Designing a minibinder against a nematode globin domain

The target was a globin domain-containing protein from roundworms of the Ascaridoidea. The site was a mostly helical surface where nonpolar side chains lay among charged and polar ones.

Target sequence: MHSMLSTIRGAIDLDASKINEQQSLTSKEKKTLQNHWPMMMECNPELFKKAWIRSAQRSTSIKKAFGMEENEDPEKNEQFMKLPLTIENFFKELIIDCECDERKIRPKCEQLGARHIDFSGRGFHSNFWDIFLVCMMEVIGECSMKCSENQKRVCVLAWNRLLNAVVKDMRAGYDNRRRSIGHRKSKQDE

Starting binder, 63 residues in three helices: MSFLDEVRKNIDKMTIDQLRYALWKLVVMFSQNPNMSPEEKKEFRKVIKKIIKAIEKLEKKEQ

Folding the sequences together gives this model.
């Protein structure tokens, strides 16, 4: 039996193979996402809307970033409710048009991530993407799917790997842009 | 001791990379277990929420 310290080190230590596992899709997983997309959207037309609303319900900081009061119903905010279709179309582009190819996905995610710097003055934090990832995975786990339980488990894991890769690349783009702006501002002050 | 318990116990000692890895793993466990009891779901959500707050704290210190 492992000691408490050994168990902790083994359980929470980052490992290159485990990091790769969480962010890499196999060719079969990419095909699974592509093949299941039409069925998932047909059976769950409000998938992205549900995840988006749930994200705001779980974070007063997200509500604040959209100018909402803490107790405001996100569904009644017109500006906030314009985003689910945009988000859906973005993922359709990644899954269908890009075929989940990391080389095509990465620059799109980095660019989108960098564009979020425009919202940092309104209280945007990159952990908003972690909250969205959690809410997306909850909603995906709740989805109706016309497939076997085993196929659903593969699909859920593939979605999780895609979302993690997307959030990582978005964060990279955001952080790079933020550092670039900070450098220019420091130069201006001299 | 379960992975959830180990994370909960050690959140304050974890780096941002460790916190993001733990978040990923807990979310996979949560999403792939359709038979999780309401009590188990509540415990997973509590730890996930703590991880997100811990990440936020570390990012603010970076600034």
């Amino acid at each position: 039996m492992h000691s408490m310290l050994s168990t902790i080190r083994g359980a929470i230590d980052l490992d290159a193979s485990k990091i790769n596992e969480q962010q890499s899709l196999t060719s079969k997983e990419k095909k699974t996402l592509q093949n299941h997309w039409p069925m998932m959207m047909e059976c769950n037309p409000e998938l992205f809307k549900k995840a988006w609303i749930r994200s705001a319900q779980r974070s007063t900081s997200i509500k604040k970033a959209f100018g909402m009061e803490e107790n405001e119903d996100p569904e009644k905010n017109e500006q906030f409710m314009k985003l689910p279709l945009t988000i859906e179309n973005f993922f359709k582009e990644l899954i269908i048009d890009c075929e989940c190819d990391e080389r095509k996905i990465r620059p799109k995610c980095e660019q989108l991530g960098a564009r979020h710097i425009d919202f940092s003055g309104r209280g945007f934090h990159s952990n908003f993407w972690d909250i969205f990832l959690v809410c997306m995975m909850e909603v995906i786990g709740e989805c109706s799917m016309k497939c076997s339980e085993n196929q659903k488990r593969v699909c859920v894991l593939a979605w999780n790997r895609l979302l993690n890769a997307v959030v990582k690349d978005m964060r990279a783009g955001y952080d790079n842009r933020r550092r670039s702006i900070g450098h220019r501002k420091s130069k201006q002050d001299e | 001791m379960s992975f959830l318990d180990e994370v909960r116990k050690n959140i304050d000692k974890m780096t941002i990379d460790q916190l993001r890895y733990a978040l990923w793993k807990l979310v996979v466990m949560f999403s792939q277990n359709p038979n999780m009891s309401p009590e188990e779901k509540k415990e997973f959500r509590k730890v996930i929420k703590k991880i997100i707050k811990a990440i936020e704290k570390l990012e603010k210190k970076e600034q």

All structures and binding changes here were computed, and none was checked by measurement. Each variant was made from the baseline, the best design up to that point, and compared with it. Swapped residues always belong to the binder, and the residues they contact belong to the target.

The first variant was Glu56→Met, in the third helix, where the glutamate rested against Asn127. Predicted affinity was essentially unchanged, and the baseline stayed. Methionine made the same contact, suggesting that it did not depend on charge.

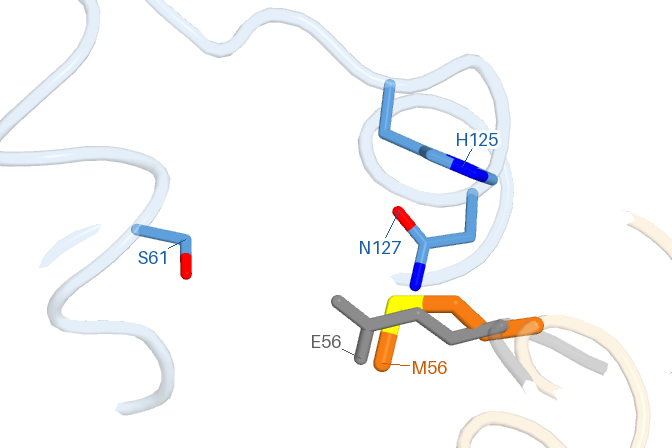
Glu56→Met near target Ser61, His125 and Asn127, with the old side chain gray, the new one orange and target residues blue. Dashes in these pictures mark polar contacts in a single prediction; only those that persist from model to model count as bonds in the text.

Arg20→Ala shortened a second-helix side chain that lay against Arg171, positive charge beside positive charge. The predicted loss was large, and no reliable bound arrangement emerged. The starting contacts did not explain this, though the arginine's reach may have mattered more than any repulsion.

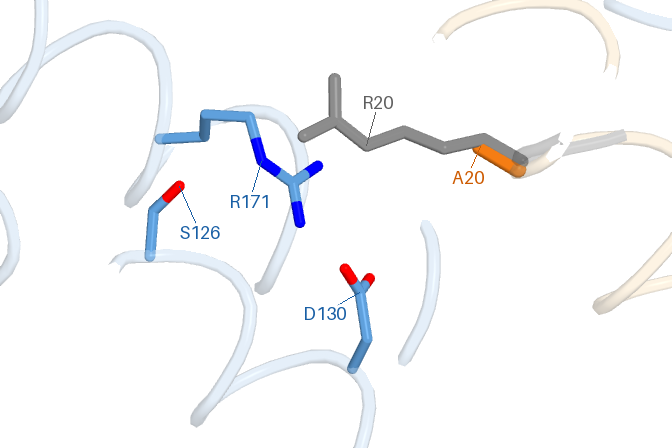
Arg20→Ala laid onto the baseline pose, with target Ser126, Asp130 and Arg171.

Next came Val27→Phe, Arg45→Leu and Ile52→Asn. Val27 touched Val134 and Met137, Arg45 formed a salt bridge with Glu138 near the like-charged Arg58, and Ile52 met Ile131. The variant came out far behind in the prediction and could not be placed with confidence. Crowding at 27 or polarity at 52 could have contributed, but neither was isolated.

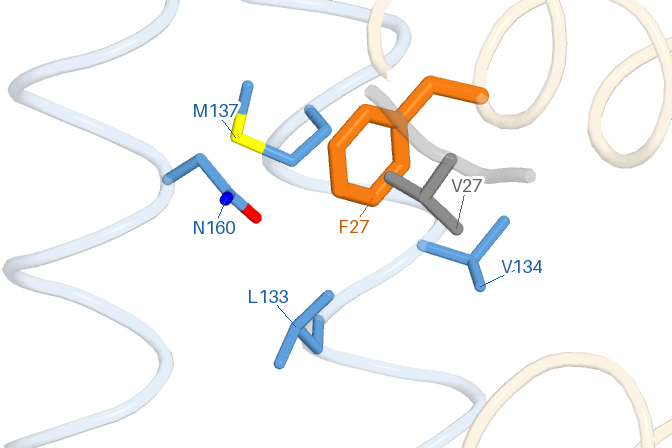
Val27→Phe with target Leu133, Val134, Met137 and Asn160.

Ile52→Leu moved the branch point of the side chain touching Ile131. It was predicted to boost binding and became the baseline. Leucine reached Asp130 and Val134 as well, so its shape probably suited this patch better. Elsewhere, binder Arg20 gained a salt bridge with Asp130, while binder Arg45 lost its bridge with Glu138.

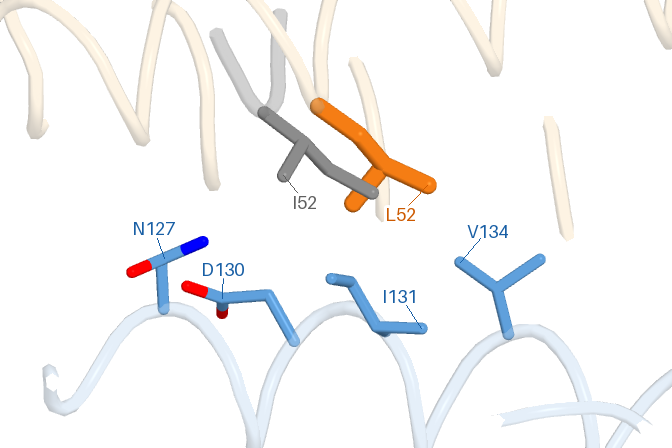
Ile52→Leu with target Asn127, Asp130, Ile131 and Val134.

Ser31→Gln, Phe44→Tyr and Gln63→Glu were made together. Ser31 hydrogen-bonded to the Met137 backbone, Phe44 had no lasting contact, and the terminal Gln63 hydrogen-bonded to His125. Predicted affinity was much higher, and all three were carried forward. Gln31 kept the backbone bond and added one to Asn160, while Tyr44 made no stable contact and Glu63 only grazed His125. Glutamine's longer reach was a plausible cause, though the credit belonged to the group.

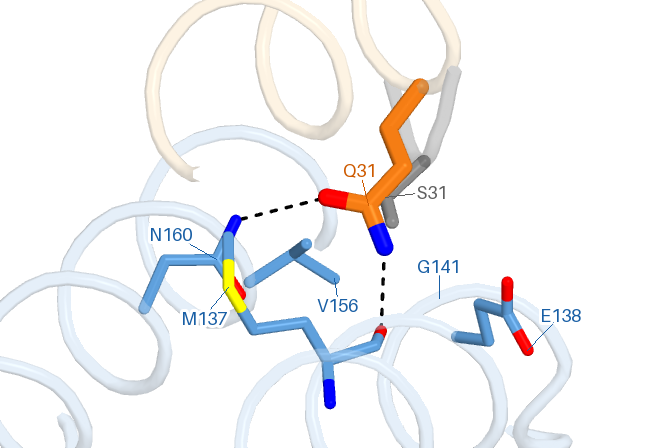
Ser31→Gln with target Met137, Glu138, Gly141, Val156 and Asn160.

Another variant combined Phe3→Tyr, Tyr21→Lys and Lys61→Glu. Phe3 touched Ala11, Tyr21 lay against Leu14, Lys18 and Gln22 and hydrogen-bonded to Glu21, and Lys61 had no regular partner. The prediction was about level, so the baseline stood. Of the new residues, only Lys21 made steady contact, with Glu21. The binder shifted and picked up Ala16 and Ile19, perhaps offsetting what it gave up.

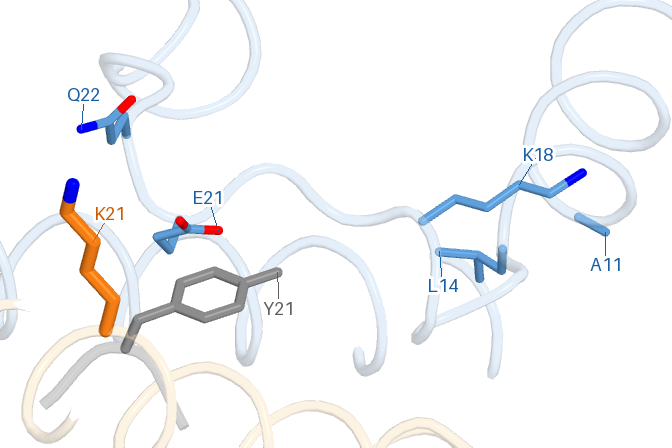
Tyr21→Lys with target Leu14, Lys18, Glu21 and Gln22.

Glu6→Ile, Arg20→Glu and Trp24→Tyr followed. Glu6 touched Ile8, and Arg20 paired with Asp130 beside Arg171. Trp24 nestled among Glu21, Gln22, Met137, Leu157, Asn160, Arg161 and Asn164, hydrogen-bonding to the Asn160 backbone. The set was predicted to diminish binding severely, leaving no dependable model of the complex. An acid facing Asp130 and a smaller ring at 24 were both possible causes.

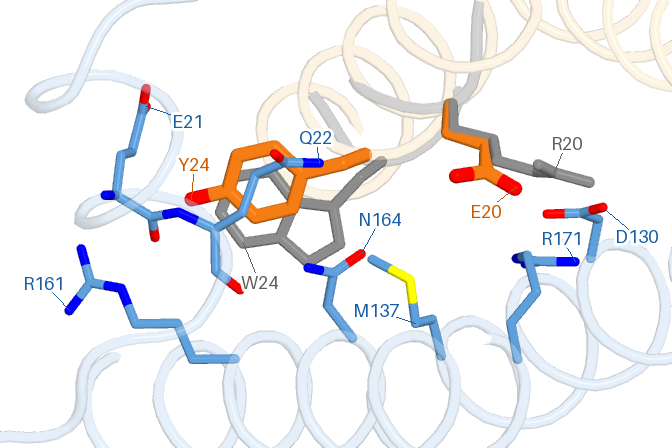
Trp24→Tyr and Arg20→Glu laid onto the baseline pose, with target Gln22, Asp130, Met137, Asn164 and Arg171.

Val27→Glu, Leu52→His and Ile55→Val altered three nonpolar contacts: Val27 with Val134 and Met137, Leu52 with Asp130 and Ile131, and Ile55 with Asp130. A large predicted loss followed, with the binder's placement uncertain. Burying charged or polar groups against nonpolar ones costs them their hydration, which may have counted here.

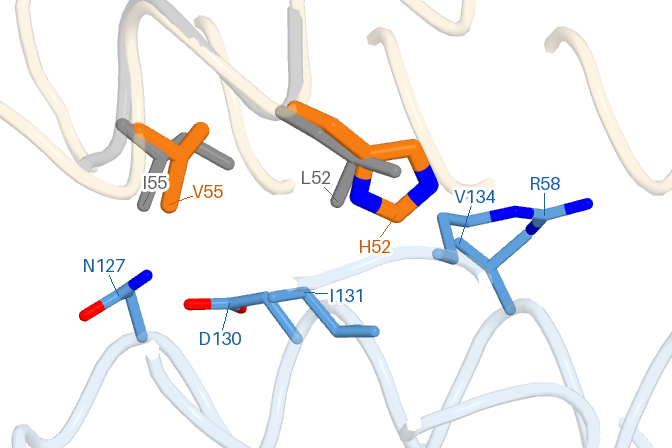
Leu52→His and Ile55→Val laid onto the baseline pose, with target Asp130, Ile131 and Val134.

Leu26→Lys put a charge at a second-helix position with no consistent target contact. It came out behind in the prediction. Lysine hydrogen-bonded to Ser3, but the binder shifted and its Tyr21 lost Lys18 and Glu21. The leucine may have helped hold the binder's own helices in place.

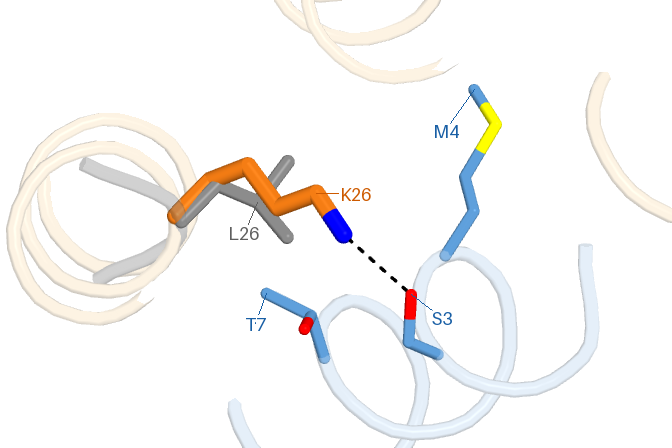
Leu26→Lys with target Ser3, Met4 and Thr7.

Glu6→Gly, Leu52→Gln and Glu56→Ser changed residues that touched Ile8, the Asp130 and Ile131 pair, and Asn127, respectively. Predicted affinity was much lower. Ser56 hydrogen-bonded to Asn127, but Gly6 and Gln52 only brushed the target. Lost packing was a likely factor, and glycine can also destabilize a helix.

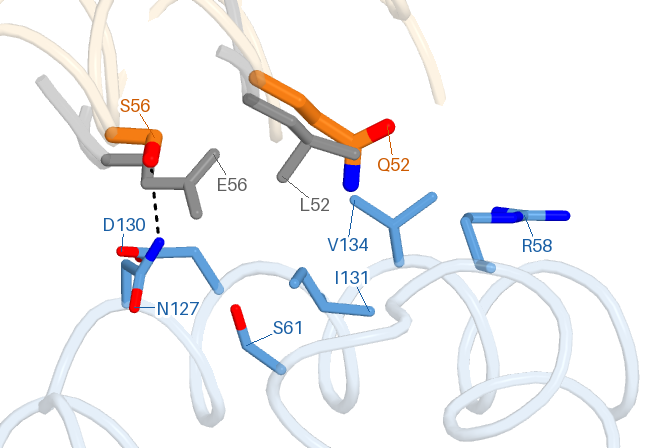
Leu52→Gln and Glu56→Ser with target Asn127, Asp130, Ile131 and Val134.

Tyr21→Lys was then made alone, removing the ring that met Leu14, Lys18, Glu21 and Gln22. This was a predicted loss. Lysine touched only Ile12, and binder Met14 and Gln18 lost contacts with that residue. The ring probably covered this surface better, and the earlier companion swaps or shifted pose may have masked the cost.

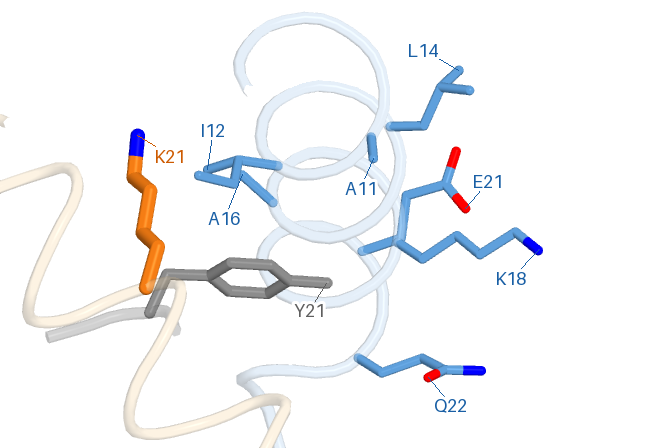
Tyr21→Lys with target Ile12, Leu14, Lys18, Glu21 and Gln22.

Trp24→Gly removed the side chain that spanned seven target residues, from Gln22 across to Asn164. Predicted affinity was lower. Glycine scarcely reached Asn160 and Asn164, and binder Tyr21 and Lys25 lost their bonds to Glu21. The indole ring apparently both filled space and steadied its neighbors.

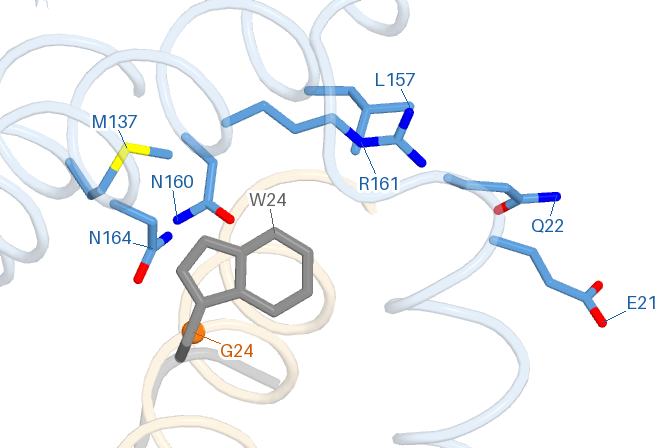
Trp24→Gly with target Gln22, Met137, Leu157, Asn160, Arg161 and Asn164.

Leu23→Arg replaced a second-helix leucine resting on Val134. The swap was predicted to diminish binding. Arginine formed a salt bridge with Asp130, hydrogen-bonded to Asn164 and touched Leu133 and Val134, but binder Trp24 lost Met137, Leu157 and its backbone bond. The new interactions seemed not to repay that disturbance.

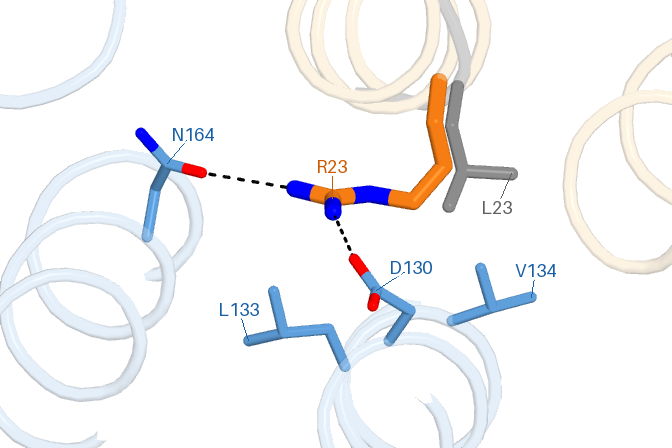
Leu23→Arg with target Asp130, Leu133, Val134 and Asn164.

Gln31→Met exchanged the amide bonded to Asn160 and the Met137 backbone for a nonpolar chain of similar length. The variant came out behind in the prediction. Methionine lay against Met137, Gly141 and Val156 but made neither hydrogen bond, supporting the idea that this position needed polarity as well as reach.

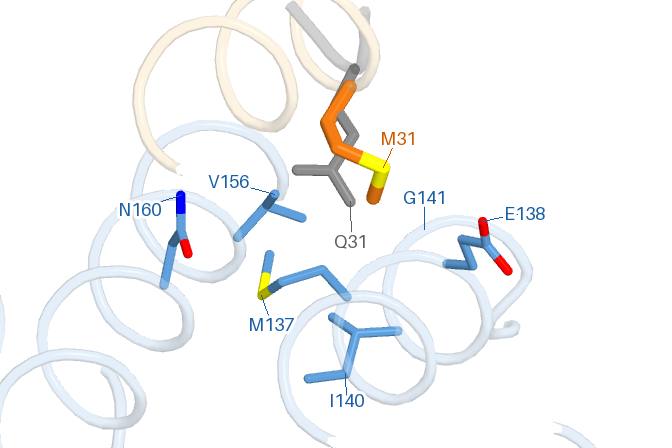
Gln31→Met with target Met137, Gly141, Val156 and Asn160.

Ile55→Tyr enlarged a third-helix residue that touched Asp130. The predicted loss was large. Tyrosine hydrogen-bonded to Asp130 and Arg171 and met Asn127, yet the binder moved and its Arg20 no longer lay against Asp130. The ring may have competed for the arginine's space.

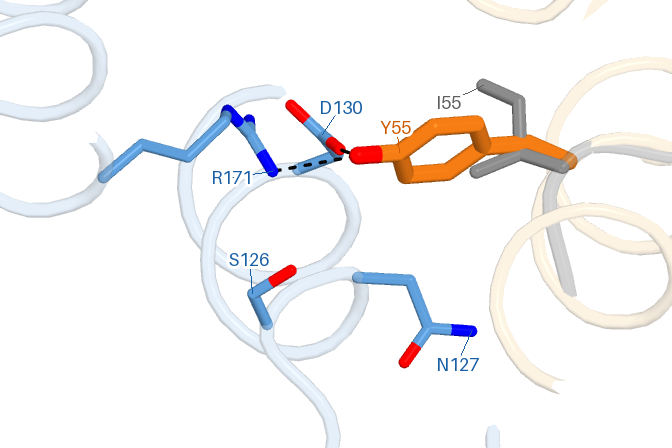
Ile55→Tyr with target Ser126, Asn127, Asp130 and Arg171.

Glu6→Tyr, Gln18→Leu and Glu59→Asp came next. Glu6 touched Ile8, Gln18 hydrogen-bonded to Asp13 and the Ile12 backbone, and Glu59 rested on Asn127. Predicted affinity held about even, and the baseline remained. Tyr6 met Ile12, Leu18 lay along Ile12, Asp13 and Leu14, and Asp59 hydrogen-bonded to Ser126 and Asn127. These positions were either tolerant or their effects canceled.

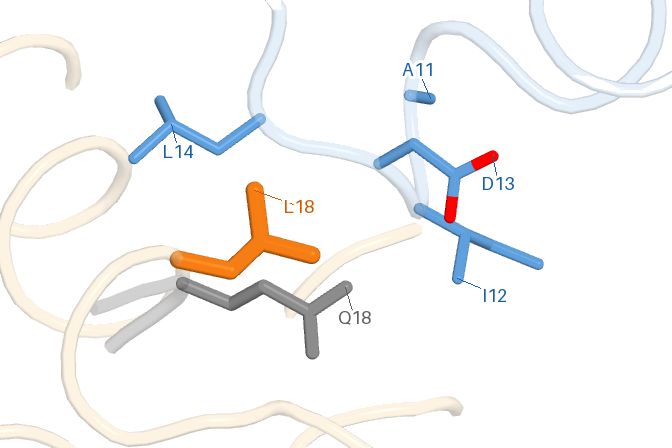
Gln18→Leu with target Ala11, Ile12, Asp13 and Leu14.

Glu6→Ile and Trp24→Tyr returned, now with Arg20→Tyr, again altering the Ile8 contact, the broad tryptophan contact and the Asp130 salt bridge. The variant came out far behind in the prediction, without a trustworthy pose. A negative charge at 20 was thus not required for such a drop, though the three effects remained inseparable.

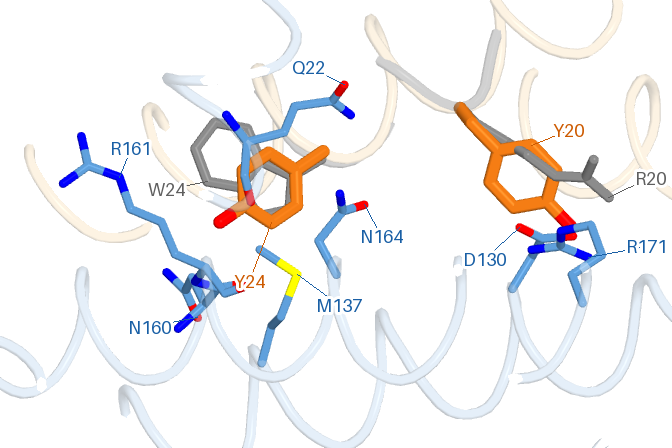
Trp24→Tyr and Arg20→Tyr laid onto the baseline pose, with target Asp130, Met137, Asn160, Asn164 and Arg171.

Val28→Leu added one carbon to a second-helix residue touching Leu157 and Asn160. Predicted affinity was lower. Leucine kept both partners, but binder Trp24, one turn away, lost Met137, Leu157 and its backbone bond, probably through crowding.

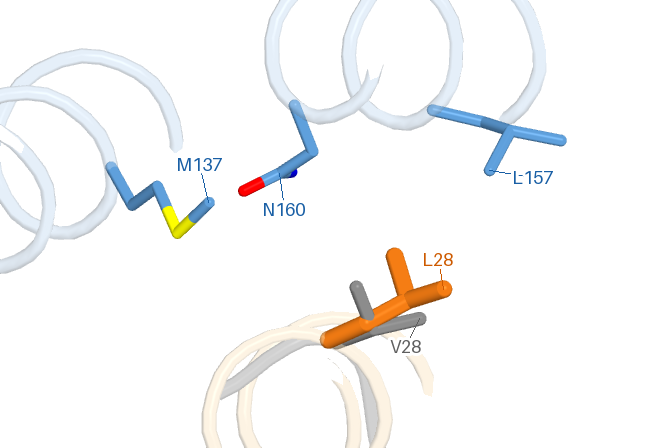
Val28→Leu with target Met137, Leu157 and Asn160.

The best design carried Ile52→Leu, Ser31→Gln, Phe44→Tyr and Gln63→Glu. Its predicted affinity was much higher than that of the starting binder, and its interface was modelled with confidence.

Final binder: MSFLDEVRKNIDKMTIDQLRYALWKLVVMFQQNPNMSPEEKKEYRKVIKKILKAIEKLEKKEE

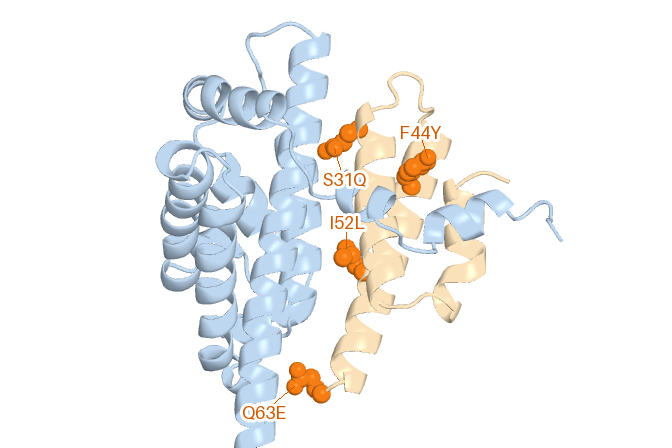
The final complex, with the target pale blue, the binder pale orange and side chains that differ from the start as orange spheres.

The predictions favored an interface carried by the binder's second helix: arginine at 20 beside target Asp130, tyrosine at 21 over Leu14 and Gln22, tryptophan at 24 against Met137 and Asn160, and glutamine at 31 bonding to those same two residues. Around these, they favored modest nonpolar side chains, with leucine at 23, 26 and 52, valine at 28 and isoleucine at 55. Valine at 27 also appeared to suit target Val134 and Met137, although it was changed only in combination. Binder position 56 accepted methionine, and 6, 18 and 59 tolerated a joint change.

The predictions argued against shrinking binder Arg20 or Trp24, adding bulk at 28 or 55, and placing positive charge at 23 or 26. Less directly, they disfavored polar residues at 27 and 52. New hydrogen bonds or salt bridges brought no predicted gain when they came at the expense of the contacts made by binder Arg20, Tyr21 or Trp24.